# Editing a nanobody against a bacterial response regulatory domain-containing protein

The target is a bacterial response regulatory domain-containing protein, possibly a single domain of it: MKSILIVEDDSFLSDMYQTKFLSAGYDVRVADDGEQCLQALKDGFRPDVMLLDVVMPRMDGIELLAAVKKDDNFKNIPVILLTNLGQESDIKRGMEMGAVDYLVKAHFTPSEVARKVEEIMKTRG

The starting nanobody, numbered sequentially along its chain, is: QVQLVESGGGLVQAGGSLRLSCAASGSISRILLSGWYRQAPGKQRELVAAIASDDWIIYADSVKGRFTLSRDNAKNTVYLQMNSLKPEDTAVYYCNVAIEGSYWGQGTQVTVSS

Computed backbone of the complex, before any changes:
């Protein structure tokens, strides 16, 4: 069973992502801030992939990515960034820190996000 | 700035029907998701139905076969047709849309009497 950790504070987006990935057979965990994300990892949840929303009012997603990639226990988890339009500097920083890809939220429905995640996981296998 | 205007709620007898509407206005780029949540007294808000811009639709199990979600993209309006209403459907219904983040309406009361 594949597993995914979704870090997103917008409850509508996270509900839709969760519904899509559950229907695709994933074990799904949702974190709505960086503290919940890190706690899930520390509690032993080891996702096969993370979706990380960079643009959140209460969370600096790039700082969270840095924390994940700095930890020897978590740094190998593939991270796909969810971004807004006009976030080129954050995208560049995240990719330099080791994110494996990024998706601009305005361009991708939850179905398209799921398909993209599947494609990325297959090519890394 | 996006504003949502909900209409169509009210009081109805069990077995009856209501149609909720939600019109989005303001600075609207591309609506990615539209849907409805509800919150009954003493309960957590729950997703009722949602539709993505690629026509992927989901329904809560409790409303499948009774509720139908549809939209009019030209009017930026989403509709929830609620048939075979039960007292358990009594709640405040909230419209929501997502563009990059989400916007929420103020809620419309639906009361189903036995």
């Amino acid at each position: 069973m594949k597993s995914i950790l979704i870090v997103e504070d917008d409850s509508f987006l996270s509900d839709m992502y969760q519904t899509k990935f559950l229907s695709a057979g994933y074990d799904v965990r949702v974190a709505d801030d960086g503290e919940q994300c890190l706690q899930a990892l520390k509690d032993g949840f080891r996702p096969d992939v993370m979706l990380l929303d960079v643009v959140m009012p209460r969370m600096d997603g790039i700082e969270l990515l840095a924390a994940v990639k700095k930890d020897d226990n978590f740094k190998n988890i593939p991270v796909i960034l969810l971004t807004n339009l006009g976030q080129e500097s954050d995208i560049k920083r995240g990719m330099e820190m080791g994110a494996v890809d990024y998706l601009v939220k305005a361009h991708f429905t939850p179905s398209e996000v799921a398909r993209k995640v599947e494609e990325i996981m297959k090519t890394r296998g | 700035q996006v504003q949502l205007v909900e209409s169509g709620g009210g009081l109805v007898q069990a077995g009856g029907s209501l149609r909720l509407s939600c019109a989005a206005s303001g600075s609207i780029s591309r609506i990615l998701l539209s849907g409805w949540y509800r919150q009954a007294p003493g309960k957590q808000r729950e997703l009722v139905a949602a539709i993505a811009s690629d026509d992927w639709i989901i329904y809560a199990d409790s409303v499948k076969g009774r509720f139908t979600l549809s939209r009019d993209n030209a009017k930026n309006t989403v509709y929830l047709q609620m048939n075979s209403l039960k007292p358990e459907d009594t709640a405040v219904y909230y419209c929501n849309v997502a563009i990059e983040g989400s916007y929420w309406g103020q809620g419309t009361q639906v009361t189903v009497s036995s």

All structures and binding effects here are model predictions, and experiments might show otherwise.

## W56->M

The edit W56->M, in the binder's CDR2, scores far below the starting design, which remains the incumbent. The tryptophan lies against target residues M16, T19, K20 and P110, whereas the methionine mutant cannot be placed on the target with confidence. A broad, rigid ring probably bridges these helical positions in a way that a narrow, flexible chain cannot.

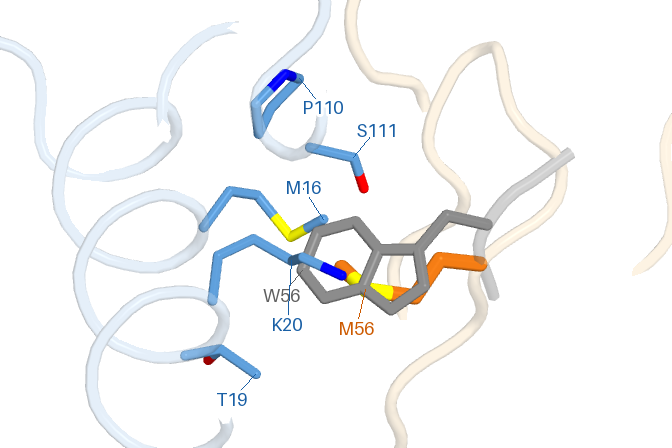
W56->M is shown with the old side chain in gray, the new one in orange, and target residues M16, T19, K20, P110 and S111 in blue. Throughout, dashed lines are the polar contacts of just the one model drawn; a bond that most other predictions lack is treated as absent in the text.

## D54->N

With D54->N, also in CDR2, the mutant scores far below the incumbent. The aspartate rests against target T109 and hydrogen-bonds to it, and no reliable binding mode emerges with asparagine. Since the amide keeps nearly the same shape, the position may depend on the carboxylate's charge or its strength as a hydrogen-bond acceptor.

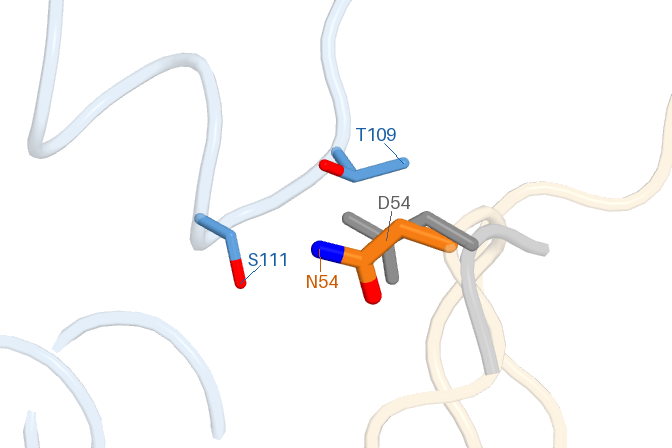
D54->N is overlaid on the incumbent's pose beside target T109 and S111.

## E100->M

In CDR3, E100->M scores a long way below the incumbent. The glutamate touches target N84 and A106 and hydrogen-bonds to the backbone of target L85, while the mutant's placement is uncertain. Methionine is a poor substitute for a polar acceptor, although without a dependable structure the loss cannot be assigned to that bond.

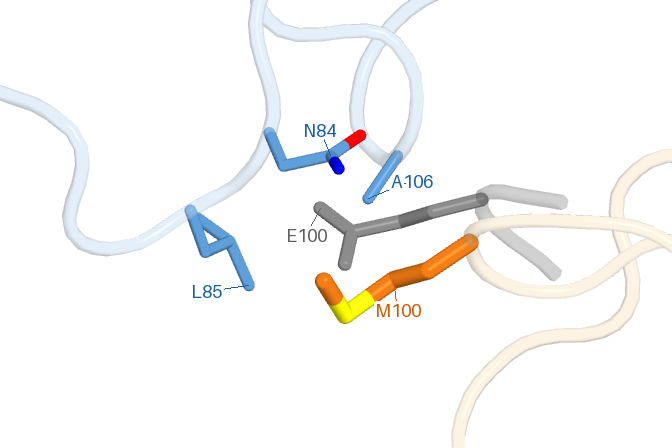
E100->M is shown with target N84, L85 and A106.

## L32->W

The CDR1 edit L32->W scores far below the incumbent. Leucine sits against target F108 and T109, while tryptophan instead meets target L13, K105, A106 and P110. Elsewhere, binder L47 gains contact with target M16, and binder E100 loses its hold on target N84, L85 and A106. The bulky ring seems to rearrange the interface, and the new packing does not appear to repay what is displaced.

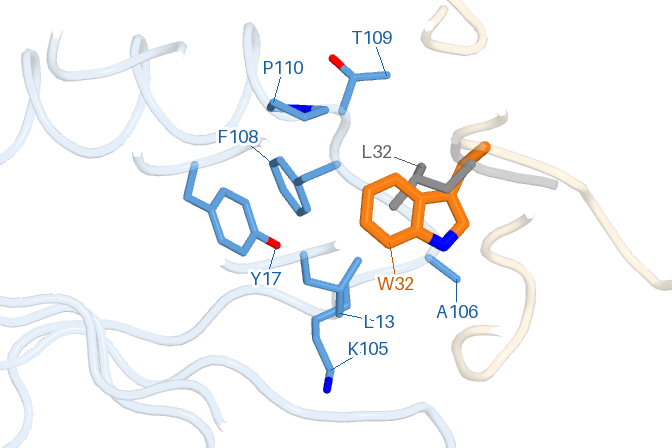
L32->W appears among target L13, Y17, K105, A106, F108, T109 and P110.

## L32->A

Shortening the same side chain, L32->A, also scores far below the incumbent. The mutant has no trustworthy pose, and a methyl group is probably too short to replace leucine against target F108 and T109. Together with the tryptophan result, this suggests a site suited to a hydrophobic side chain of intermediate size.

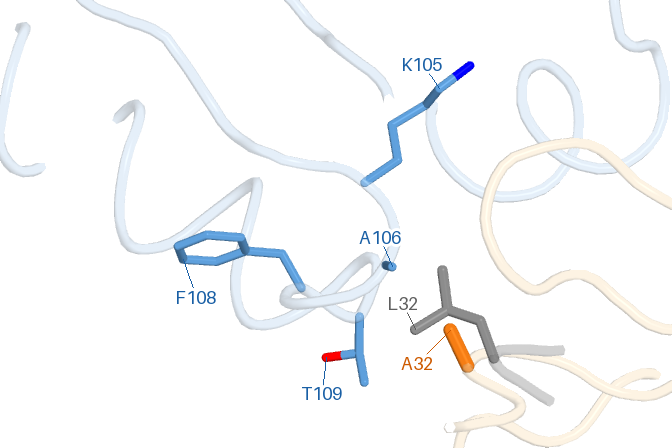
L32->A is drawn beside target K105, A106, F108 and T109.

## A52->F

The mutant carrying A52->F in CDR2 scores far below the incumbent. Alanine only grazes target P110, and with phenylalanine the complex is no longer confidently predicted. A light contact need not imply spare room, and the ring may crowd either the target or the binder's own loop.

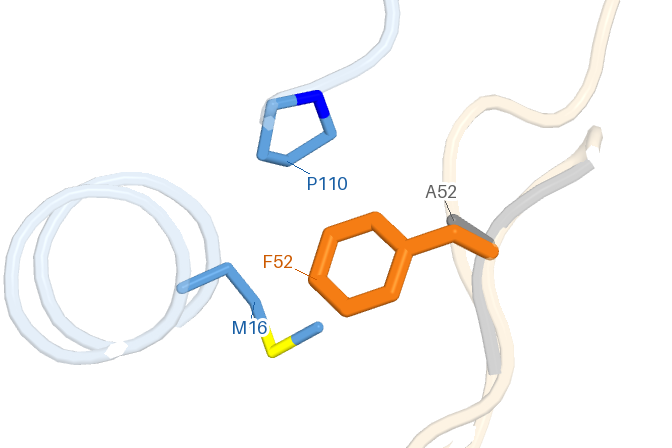
A52->F is superposed on the incumbent's pose near target M16 and P110.

## S102->F

S102->F, in CDR3, scores below the incumbent by a wide margin. The serine hydrogen-bonds to target D10 through its backbone and its side chain, and also leans on target F12. Phenylalanine leaves the binding mode unresolved, plausibly because it removes the hydroxyl and puts a large nonpolar group beside a carboxylate.

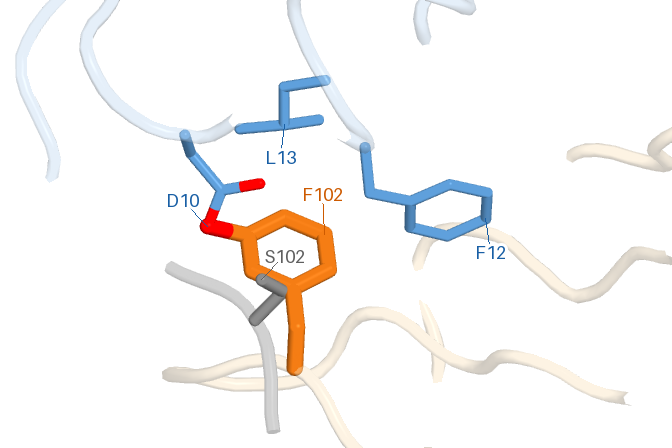
S102->F is shown with target D10, F12 and L13.

## G35->M

At the end of CDR1, G35->M scores far below the incumbent. Glycine makes only marginal contact with target F12, and the mutant finds no convincing orientation. Binder residues including L33, Y37, A50 and N96 gather around that target ring, so the absence of a side chain here may be what leaves room for it.

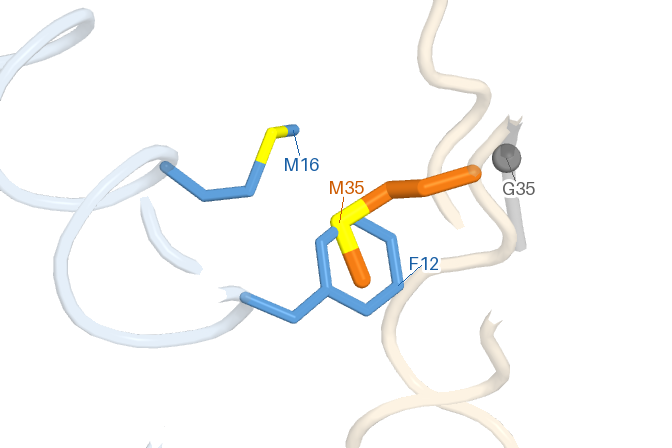
G35->M is laid onto the incumbent's pose with target F12 and M16.

## D54->E

Lengthening the CDR2 acid, D54->E, gives a mutant that scores far below the incumbent. Glutamate loses the aspartate's hydrogen bond and packing with target T109 and finds no lasting partner. Binder R30 gains a hydrogen bond to the backbone of target H107 and a salt bridge to target E112, without rescuing the design. Given the asparagine result, the position seems to need both the carboxylate and its short reach.

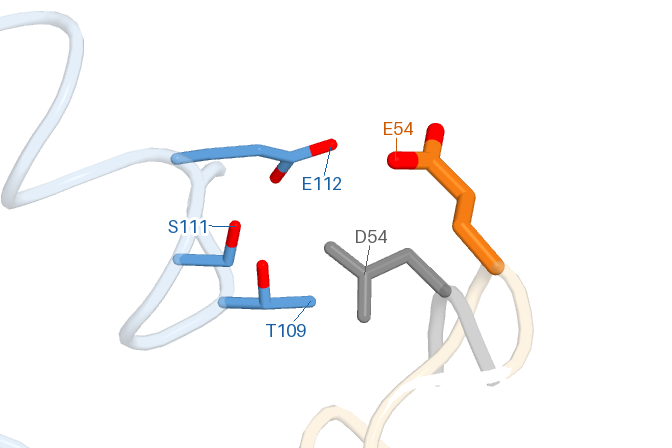
D54->E is drawn with target T109, S111 and E112.

## S102->H

The CDR3 edit S102->H scores far below the incumbent. Where serine engages target D10 and F12, histidine yields no dependable complex. Histidine can donate hydrogen bonds yet fares like phenylalanine, which suggests that small size or the exact placement of the hydroxyl matters beyond polarity alone.

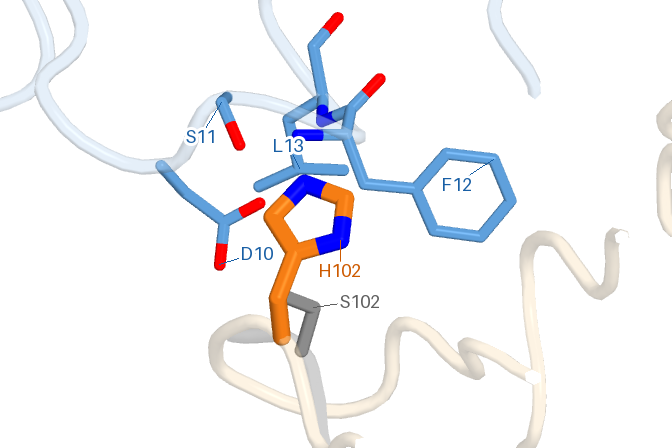
S102->H is overlaid on the incumbent's pose beside target D10, S11, F12 and L13.

## W56->H

With W56->H in CDR2, the design scores a long way below the incumbent. Its orientation on the target is uncertain, so nothing can be seen to replace tryptophan's packing on target M16, T19, K20 and P110. Aromatic character alone appears insufficient, since histidine, like methionine, offers much less surface than the indole.

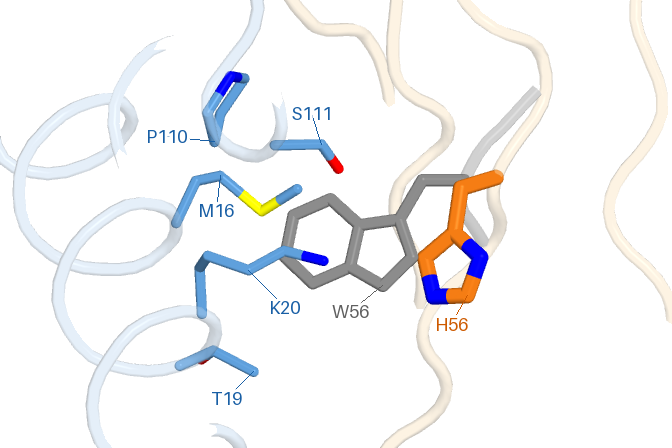
W56->H is superposed on the incumbent's pose among target M16, T19, K20, P110 and S111.

## I57->L

The CDR2 edit I57->L scores above the incumbent and is carried forward. Neither isoleucine nor leucine keeps a consistent contact with the target, so the contacts do not explain the gain. An indirect effect on the flanking binder residues W56 and I58, which do meet the target, is possible but unproven.

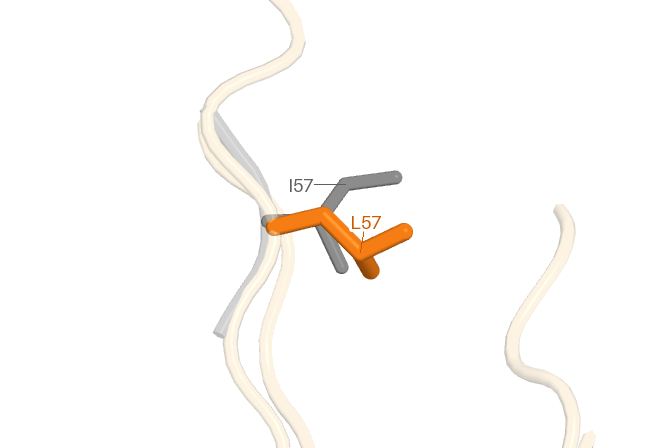
I57->L is shown with no target residue near enough to be drawn.

## S34->R

In CDR1, S34->R scores far below the incumbent, which now contains L57. Serine just brushes target F12, and the arginine mutant cannot be positioned reliably. A long, charged side chain is probably hard to accommodate near that nonpolar ring, echoing the result at neighbouring binder G35.

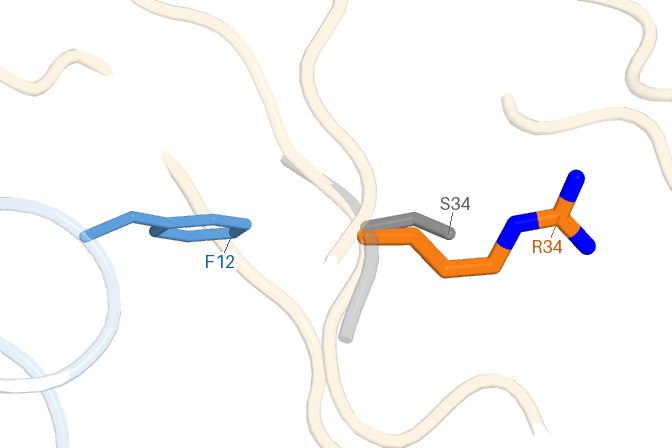
S34->R is drawn next to target F12.

## G101->R

The mutant with G101->R in CDR3 scores above the incumbent and replaces it, so R101 joins L57. Glycine lightly touches target D10 and L13, and arginine keeps only the faint contact with D10. A positive charge near that acid could help, but no salt bridge is seen and the cause remains unclear. Binder E100 meanwhile loses its hydrogen bond to target L85 and its packing on target A106. Those contacts thus appear dispensable here, and their loss is a doubtful explanation for the E100->M and L32->W results.

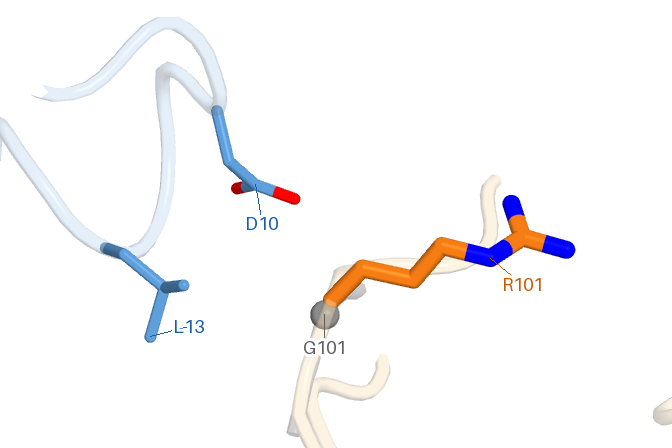
G101->R appears with target D10 and L13.

## L33->F

L33->F, in CDR1, scores below the incumbent. Leucine at this stage nestles against target F12, L13, M16 and P110, and phenylalanine keeps these partners while adding target Y17. Binder L32 trades target T109 for K105, binder L47 and A52 reach target M16 and P110 respectively, and binder W56 loses target M16. The larger ring may win its extra contact at the expense of the tryptophan's fit.

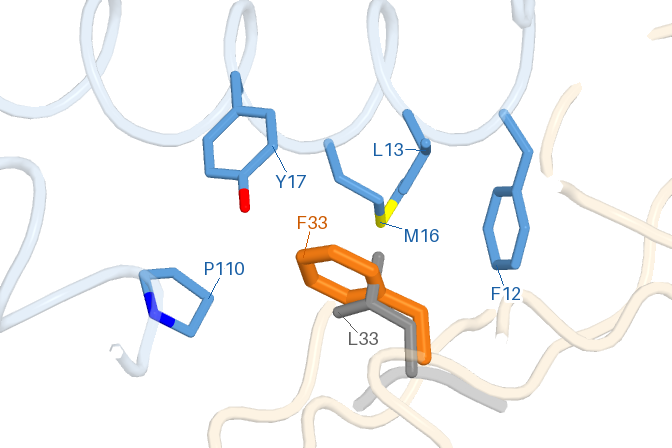
L33->F is shown among target F12, L13, M16, Y17 and P110.

## L33->I

At the same position, L33->I scores about level with the incumbent and is not kept. Isoleucine retains target F12, M16 and P110 but gives up L13. Binder L32 exchanges target T109 for A106, and binder L47 gains target M16. Unlike phenylalanine, the isomer preserves the contacts of binder W56, consistent with a site that tolerates different branching better than added bulk.

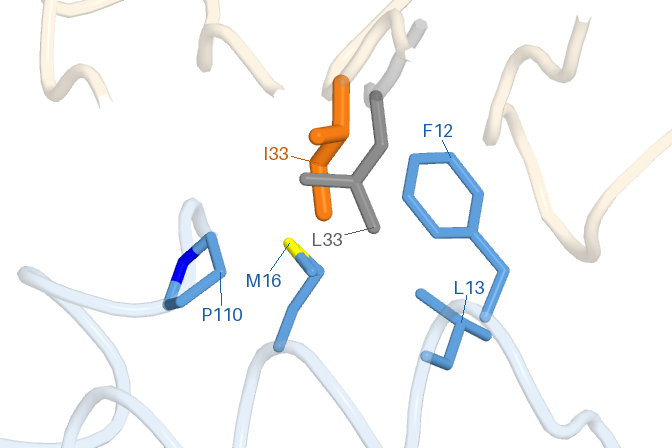
L33->I is drawn with target F12, L13, M16 and P110.

## A98->F

The CDR3 edit A98->F scores above the incumbent and is retained alongside L57 and R101. Alanine touches target F12, whereas phenylalanine extends to target D10 and L13. Binder L32 also gains target A106, while binder S102 no longer leans on target F12. The ring probably covers surface that a methyl group cannot reach, notably the nonpolar side chain of target L13.

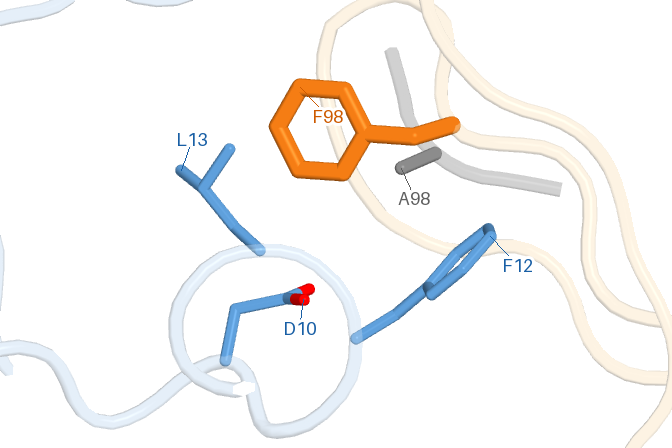
A98->F appears beside target D10, F12 and L13.

## W56->M with L57, F98 and R101

Repeated in this background, W56->M again scores far below the incumbent. This time its contacts can be read: methionine keeps target M16 and K20 but loses T19 and P110. This supports the inference that the indole's breadth is needed to span the patch, and the retained edits do not make up for its removal.

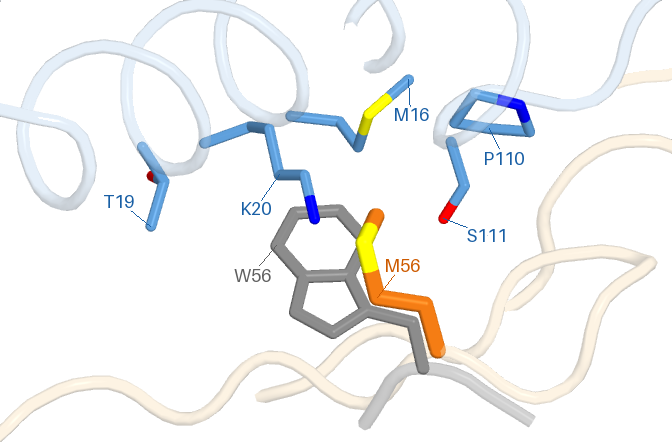
W56->M is shown in the edited background with target M16, T19, K20, P110 and S111.

## I57->L, A98->F and G101->R together

The best design overall combines I57->L, A98->F and G101->R. It scores far above the starting nanobody, and its interface is predicted with confidence.

Its sequence is: QVQLVESGGGLVQAGGSLRLSCAASGSISRILLSGWYRQAPGKQRELVAAIASDDWLIYADSVKGRFTLSRDNAKNTVYLQMNSLKPEDTAVYYCNVFIERSYWGQGTQVTVSS

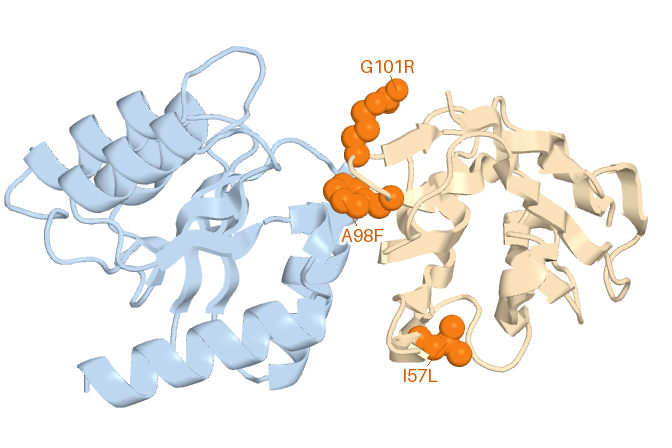
The whole complex is shown with the target in pale blue, the binder in pale orange, and the edited side chains L57, F98 and R101 as orange spheres.

The predictions favor a binder that covers the nonpolar surface formed by target F12, L13, M16 and P110. Binder L33, Y37, L47, A50 and N96 surround target F12, so the framework shares the work with the loops. In the binder, position 56 is best served by tryptophan, backed by I58 on target M16 and T19. Binder position 32 favors leucine, position 33 leucine or isoleucine, and position 98 phenylalanine over alanine.

Around this core, the predictions favor closely fitted polar groups, notably binder D54 against target T109 and binder S102 against target D10. Binder R30, Y37 and R45 add hydrogen bonds to the target's A106 backbone, D15 and S11 respectively, though no edit tests them. Binder L57 and R101 are preferred, as is glutamate over methionine at position 100, for reasons the contacts leave open.

The binder changes predicted to weaken binding are bulky replacements for the small S34, G35, A52 and S102, aromatic enlargement of L32 or L33, smaller side chains in place of L32 or W56, and even conservative substitutes for D54.